User: My target is a DUF7678 domain-containing protein from Eubacteriales, possibly just one domain of it.

Target sequence: MWKDGIIDGYRYQVKVFDEGSEFGINGGRISKLWMQKDGKEAANYDRGWDVRPTGKAKAAYEKLLAMYN

Starting antibody Fv: VH: QVQLQESGPGLVKPSETLSLTCTVSGGLNDDDDSTWIRQPPGKGLEWIGYIFGRERTKYNPSLKSRVTISVDTSKSQFSLKLSSVTAADTAVYYCATTVFKSSTKDYAIDVWGHGTTVTVSS VL: DIQMTQSPSSVSASVGDRVTITCRASQGISKSLAWYQQKPGKAPKLLIYAASYLQSGVPSRFSGSGSGTDFTLTISSLQPEDFATYYCQQVRSSRTTFGQGTKVEIK

The predicted pose of the binder on its target:
Amino acid sequence: MWKDGIIDGYRYQVKVFDEGSEFGINGGRISKLWMQKDGKEAANYDRGWDVRPTGKAKAAYEKLLAMYN
Amino acid sequence: QVQLQESGPGLVKPSETLSLTCTVSGGLNDDDDSTWIRQPPGKGLEWIGYIFGRERTKYNPSLKSRVTISVDTSKSQFSLKLSSVTAADTAVYYCATTVFKSSTKDYAIDVWGHGTTVTVSS
Amino acid sequence: DIQMTQSPSSVSASVGDRVTITCRASQGISKSLAWYQQKPGKAPKLLIYAASYLQSGVPSRFSGSGSGTDFTLTISSLQPEDFATYYCQQVRSSRTTFGQGTKVEIK
């Protein structure tokens, strides 16, 4: 199930399963995660990271983990 | 049952842009990865990339600088553009859907298009 | 990237033969491996996913096994319609890769 919104100014999209899996972030329920701010990609995860969140994006990402993972 | 059909020019000149469209019967499924794969004559399968969440892409690093995959939800289509083509880009191009199999919690390419041959020639 | 190596490159076999094809990953992929069958002029068709699970409609003479780096596709009794090229694919990474293919030919 896709969830989307804005957190700490970052636009995000997450694909969330009912249960954790090996493909989820930290074995969790988030299987895909994307974040963007000001036209710049801040995170991109799908079976691994293409863009890891850093700085303020990482703090926002940790909130997404708490909300959905 | 979802069916996929590729369309586009079969002949492309070197240095130009190859452009293909995949039409998805029954509409695009946001849960699936809309995927492009190619096969040069007499050779194996090469993954090109996919689009997910309707706007997010991942590409084969060897092609990344030349590839764009996009979606048109109003037409139930996703597309491939490959720029600056050479003879090495001659192949059968397939669109496909990659799905997460919930019972095994693993991925597979479930449905393939019929394939369209693209020849790069002067 | 995870490289997938198939062997043999080709096999000549008769109807009724047991055919075994192997696929080796350059690093561990757990059970995240699929097998595809491709006949000349046709798109590939999914046979097996998650290393050992048959896709709906695939005959039970096809089986898959393995985990980690070493995987096997077995056709227990080769039929005329099984002469084709077979590909493995690792799906552990989003940067998915295929083996080079194994052609099963009439002896």

What does the site look like?

Reply: Target strands present aromatic W2 and W34 among charged residues such as K15, K32, D46 and D50. Loops add F17, the stretch from E19 to F23, and R47. Numbering runs sequentially along each chain, and binder residues are marked VH or VL. All structures and outcomes here are computed predictions, not laboratory measurements.

User: If the binder carries VL S94→A, does binding get stronger?

Reply: No, predicted binding stays about the same. In CDR-L3, alanine loses serine's hydrogen bond to the backbone of target D46 but still rests against R47. That bond seems dispensable, and the starting design remains the incumbent.

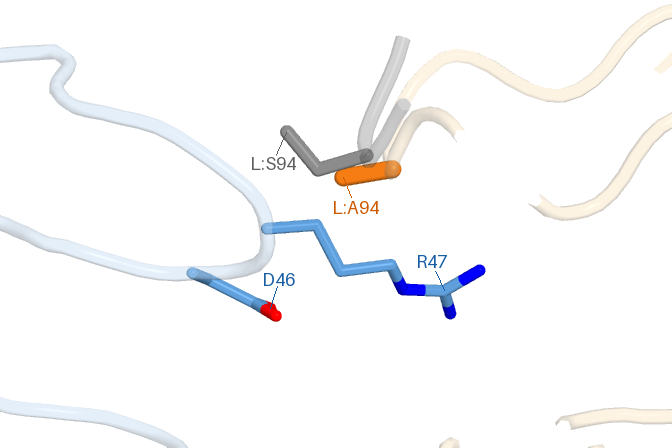
VL S94→A near target D46 and R47, with the old side chain gray, the new one orange and target residues blue. Throughout, dashed lines are the polar contacts of just the one model drawn; the description keeps to bonds found in a majority of the models.

User: Can I order VH D33→W without worrying about losing binding?

Reply: No, predicted binding drops sharply. This CDR-H1 aspartate forms salt bridges with target K32 and R47. Tryptophan removes the charge and adds bulk, and the candidate cannot be placed reliably on the target.

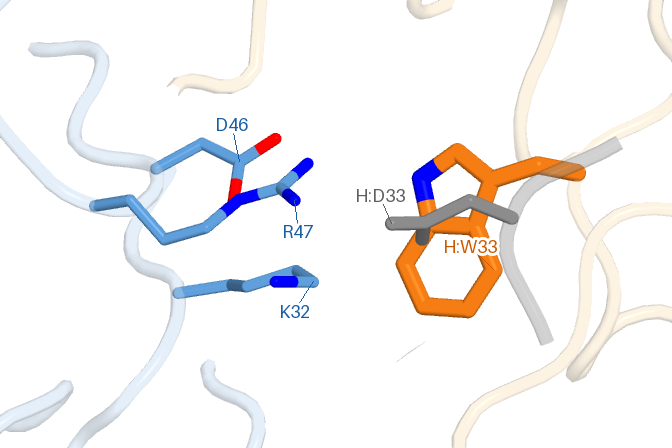
VH D33→W with target K32, D46 and R47.

User: Should I expect VH K58→S to leave binding intact, or change it?

Reply: Expect a change for the worse. The CDR-H2 lysine pairs with target D50 and hydrogen-bonds to the backbone of D46. Serine, short and neutral, makes no lasting contact, which probably leaves this acidic patch poorly served.

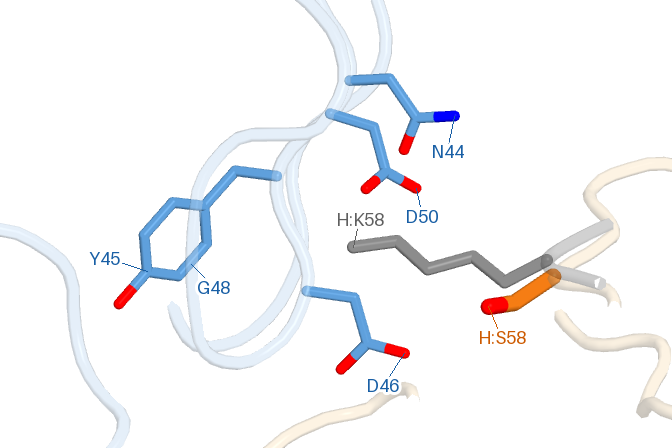
VH K58→S with target N44, D46 and D50.

User: Would VL S94→W strengthen binding?

Reply: No, the prediction is about level. Tryptophan gives up the bond to target D46, spreads over R47, G48 and D50, and hydrogen-bonds to the backbones of R47 and W49. However, VH K58 loses its salt bridge and VL V91 its bond to R47, so gains and losses may cancel.

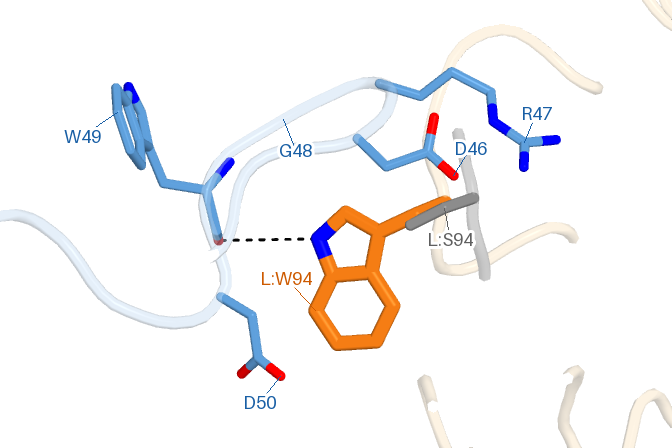
VL S94→W with target D46 through D50.

User: Is VL S93→P safe to order?

Reply: No, binding is predicted to fall. Both residues only graze target R47, but the hydrogen bonds from VL V91 to R47 and VH K58 to D46 disappear. Proline's constrained backbone may distort CDR-L3.

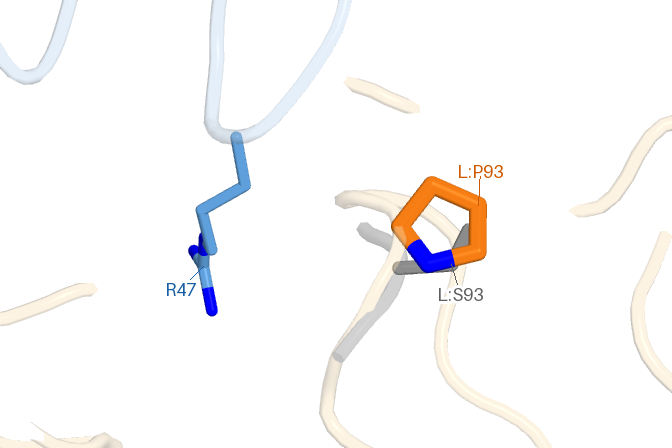
VL S93→P beside target R47.

User: Does VH R56→K change binding or leave it intact?

Reply: It is predicted to leave it intact. Lysine lies against target W34 as arginine does, so either long side chain seems adequate in this part of CDR-H2. Escaping the nearby positive charge of target R11 brings no evident benefit.

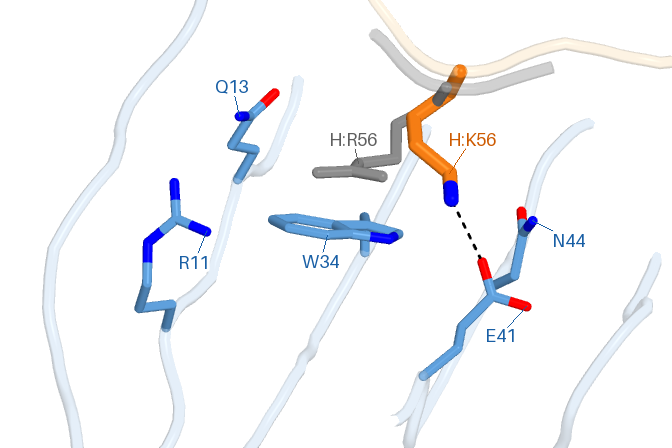
VH R56→K with target R11, Q13 and W34.

User: With VH D31→E, does binding get stronger?

Reply: No, modelled binding holds about even. The longer acid in CDR-H1 keeps the salt bridge to target K15 and adds backbone-involving hydrogen bonds with M1 and K15, without any apparent payoff.

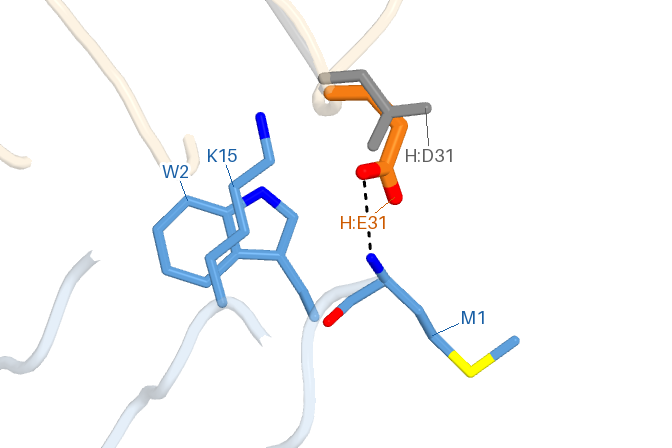
VH D31→E with target M1, W2 and K15.

User: Can I order VL V91→W without losing binding?

Reply: No, predicted binding drops. The backbone of this CDR-L3 valine hydrogen-bonds to target R47. With tryptophan, the arrangement of the complex becomes uncertain. The large ring may not fit, though no dependable contacts show this.

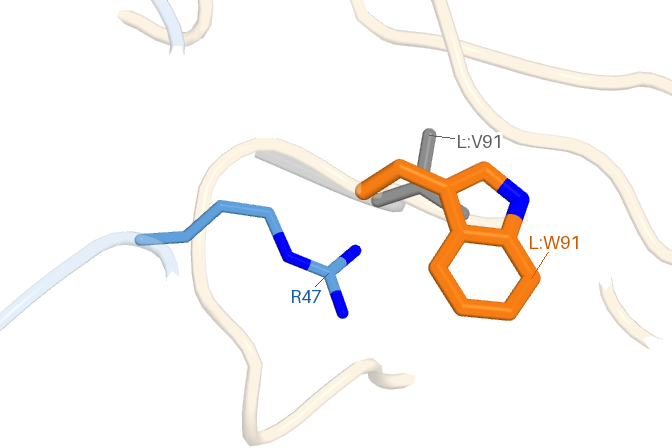
VL V91→W beside target R47.

User: Should I expect VH F100→Y to alter binding?

Reply: No, expect it to stay intact. The CDR-H3 ring still sits against target F17, and the new hydroxyl hydrogen-bonds to S21. The aromatic contact they share probably matters more.

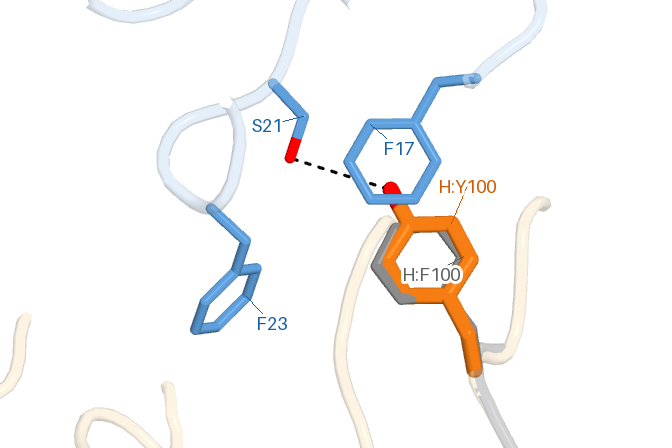
VH F100→Y with target F17, S21 and F23.

User: Would VH E55→D tighten binding?

Reply: No, computed binding is much the same. The shorter CDR-H2 acid loses both the salt bridge to target R11 and the hydrogen bond to Q13, suggesting they contribute little. The starting design is still the incumbent.

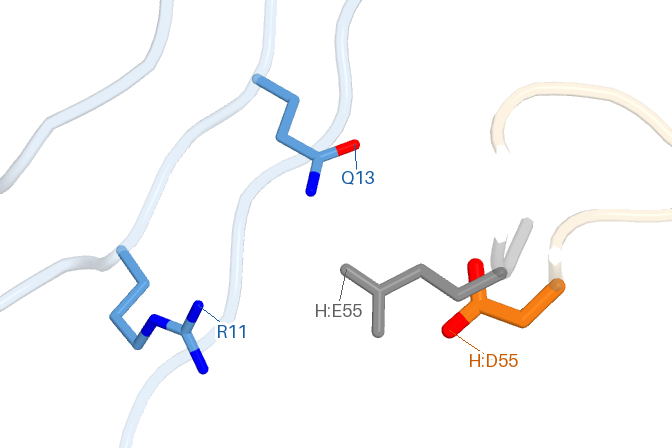
VH E55→D with target R11 and Q13.

User: Can I order VH D106→G without worrying about binding?

Reply: Yes, binding is predicted to improve, and this candidate becomes the incumbent. Aspartate sits against target F23, whereas glycine hardly reaches it. VH K105 lets go of target E19 and G20, while VH S103 hydrogen-bonds to E19 and VL R92 to the backbone of E22. Glycine may let CDR-H3 resettle, and it removes a negative charge near an acidic loop.

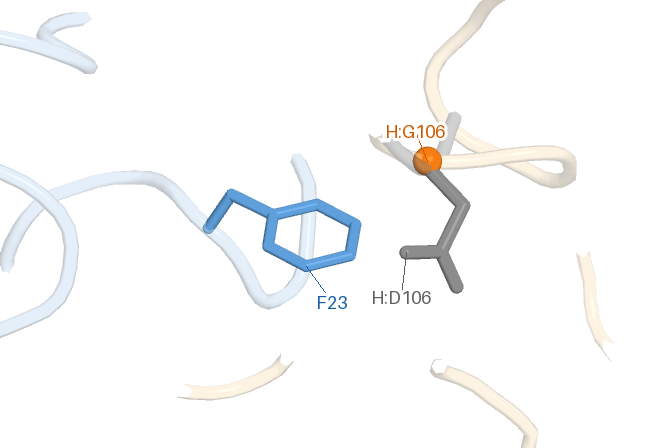
VH D106→G beside target F23.

User: On that incumbent, does VH D30→N leave binding intact?

Reply: Yes, according to the prediction. This CDR-H1 position hydrogen-bonds to target W2 through its backbone, which asparagine does equally well, so the charge appears unnecessary.

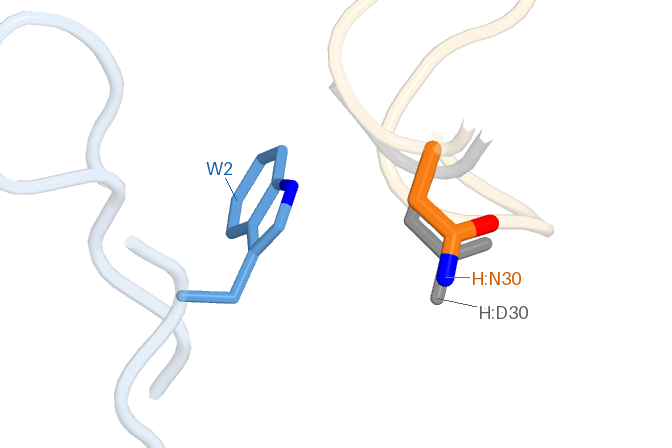
VH D30→N beside target W2.

User: If the binder carries VH D33→G, is binding stronger?

Reply: No, it is predicted to weaken. Glycine loses the salt bridges to target K32 and R47 and forms nothing stable instead. Since tiny and bulky replacements both fare worse, the carboxylate itself probably matters.

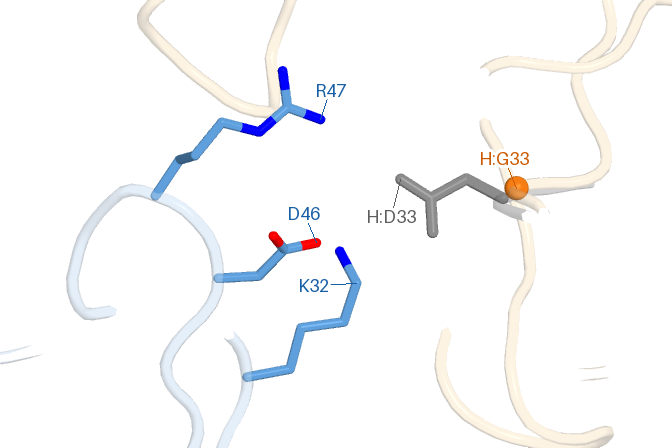
VH D33→G with target K32, D46 and R47.

User: Is VH Y107→H safe to order?

Reply: No, expected binding drops. The CDR-H3 tyrosine lies against both target F23 and R47, while histidine keeps only R47. The recently gained bonds to E19 and E22 vanish too. The smaller, more polar ring seems unable to span both loops.

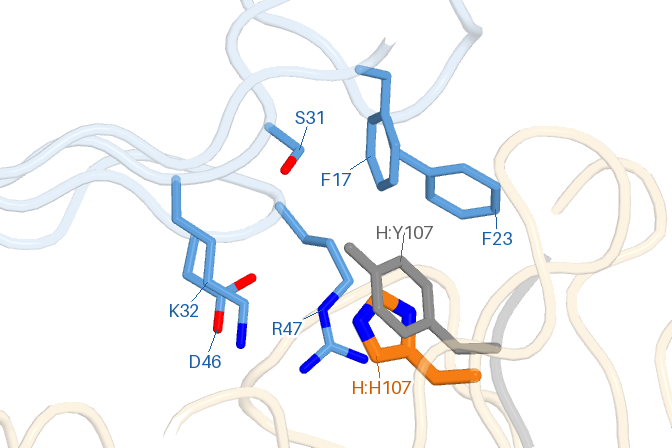
VH Y107→H with target F17, F23, K32 and R47.

User: Should I expect VL S32→A to leave binding intact, or change it?

Reply: Expect a change for the better, making this the incumbent. The CDR-L1 serine only brushes target E22 and F23. Alanine settles against F23, and VL R92 gains a salt bridge with E22. A methyl group plausibly suits the phenyl ring better than a hydroxyl does.

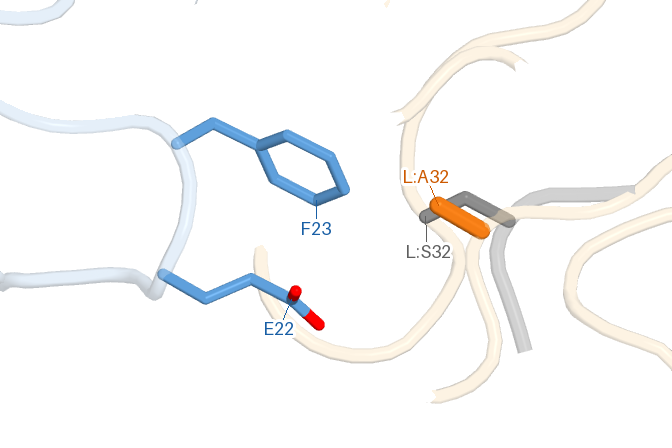
VL S32→A with target E22 and F23.

User: Does adding VL S93→D strengthen binding?

Reply: No, predicted binding is about unchanged, so the incumbent stays. Like serine, aspartate scarcely meets target R47, and no salt bridge forms despite the opposite charges. Neighbouring VL S94 gains a backbone hydrogen bond with R47, to little effect.

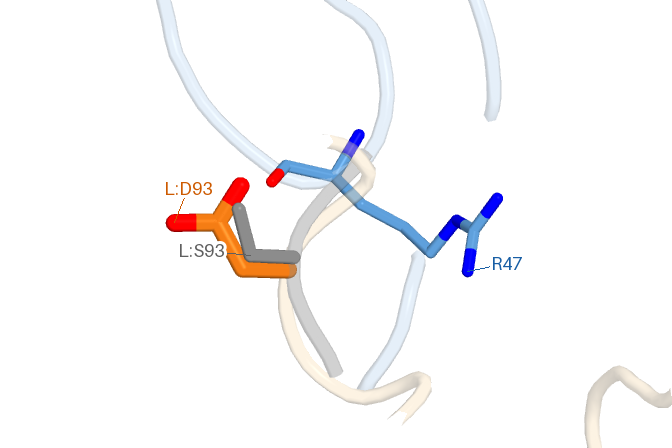
VL S93→D beside target R47.

User: Can I order VH F52→D without risking binding?

Reply: Yes, predicted binding improves greatly, and this candidate takes over as incumbent. The CDR-H2 phenylalanine rests on target W2 and K32. Aspartate keeps both contacts and adds a salt bridge to K32, while VH R54 now pairs with D4 and lies against W2 and Q13. These gains seem to outweigh the like charge of nearby target D46 and the loss of the VH D31 salt bridge to K15.

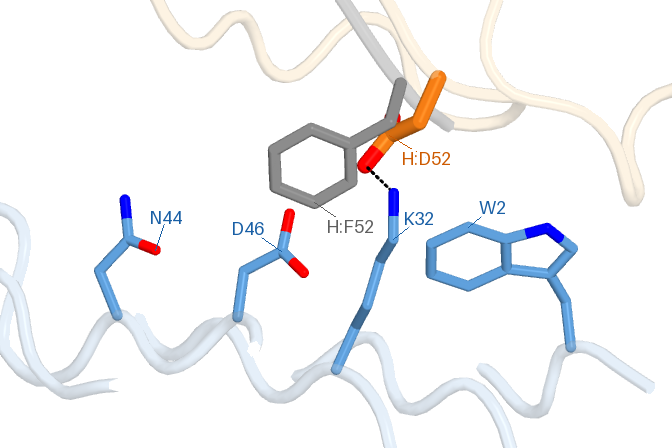
VH F52→D with target W2, K32 and D46.

User: Does VL S93→R change binding?

Reply: No, it is predicted to stay intact, and the incumbent stands. Arginine also stays at the fringe of target R47, although VL S94 loses its contact there. With either charge tolerated, the trouble with proline looks more like a backbone effect.

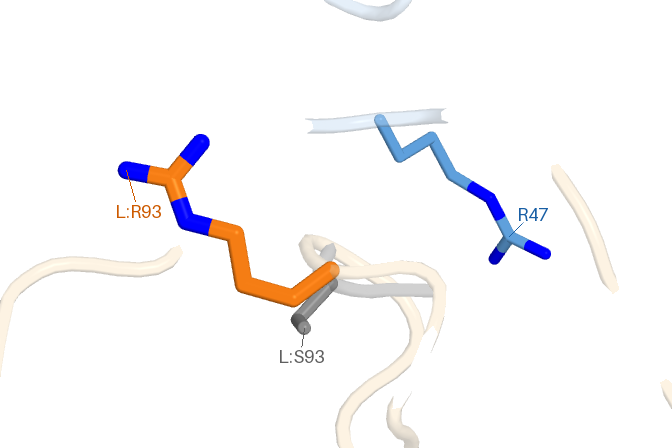
VL S93→R beside target R47.

User: Which design comes out best?

Reply: The one combining VH D106→G, VL S32→A and VH F52→D. Its interface is modelled with confidence, and its predicted binding is far better than the starting design's.

Final sequence: VH: QVQLQESGPGLVKPSETLSLTCTVSGGLNDDDDSTWIRQPPGKGLEWIGYIDGRERTKYNPSLKSRVTISVDTSKSQFSLKLSSVTAADTAVYYCATTVFKSSTKGYAIDVWGHGTTVTVSS VL: DIQMTQSPSSVSASVGDRVTITCRASQGISKALAWYQQKPGKAPKLLIYAASYLQSGVPSRFSGSGSGTDFTLTISSLQPEDFATYYCQQVRSSRTTFGQGTKVEIK

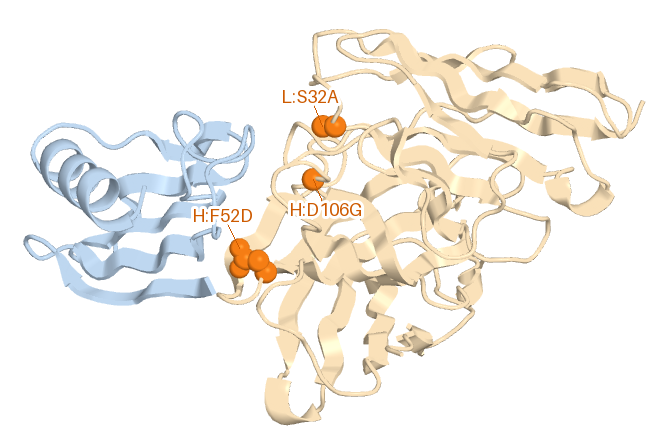
The whole final complex, with the target pale blue, the binder pale orange and the side chains that differ from the start as orange spheres.

User: So what does this target want from a binder?

Reply: The predictions favor acids facing its basic centre: VH D33 pairs with target K32 and R47, and VH D52 with K32. Its acidic residues are met by long, basic side chains, with VH K58 at D50, VH R54 at D4 and VL R92 at E22, though only K58 among these is probed by substitution.

Around target F17 and F23, they favor tyrosine at VH 107, phenylalanine or tyrosine at VH 100, a small nonpolar alanine at VL 32, and glycine over aspartate at VH 106. VH 30, 31, 55 and 56 tolerate conservative substitutions, and VL 94 takes small or large residues.

They argue against removing the charge at VH 33 or 58, histidine at VH 107, tryptophan at VL 91 and proline at VL 93. Extra hydrogen bonds alone do not reliably improve predicted binding.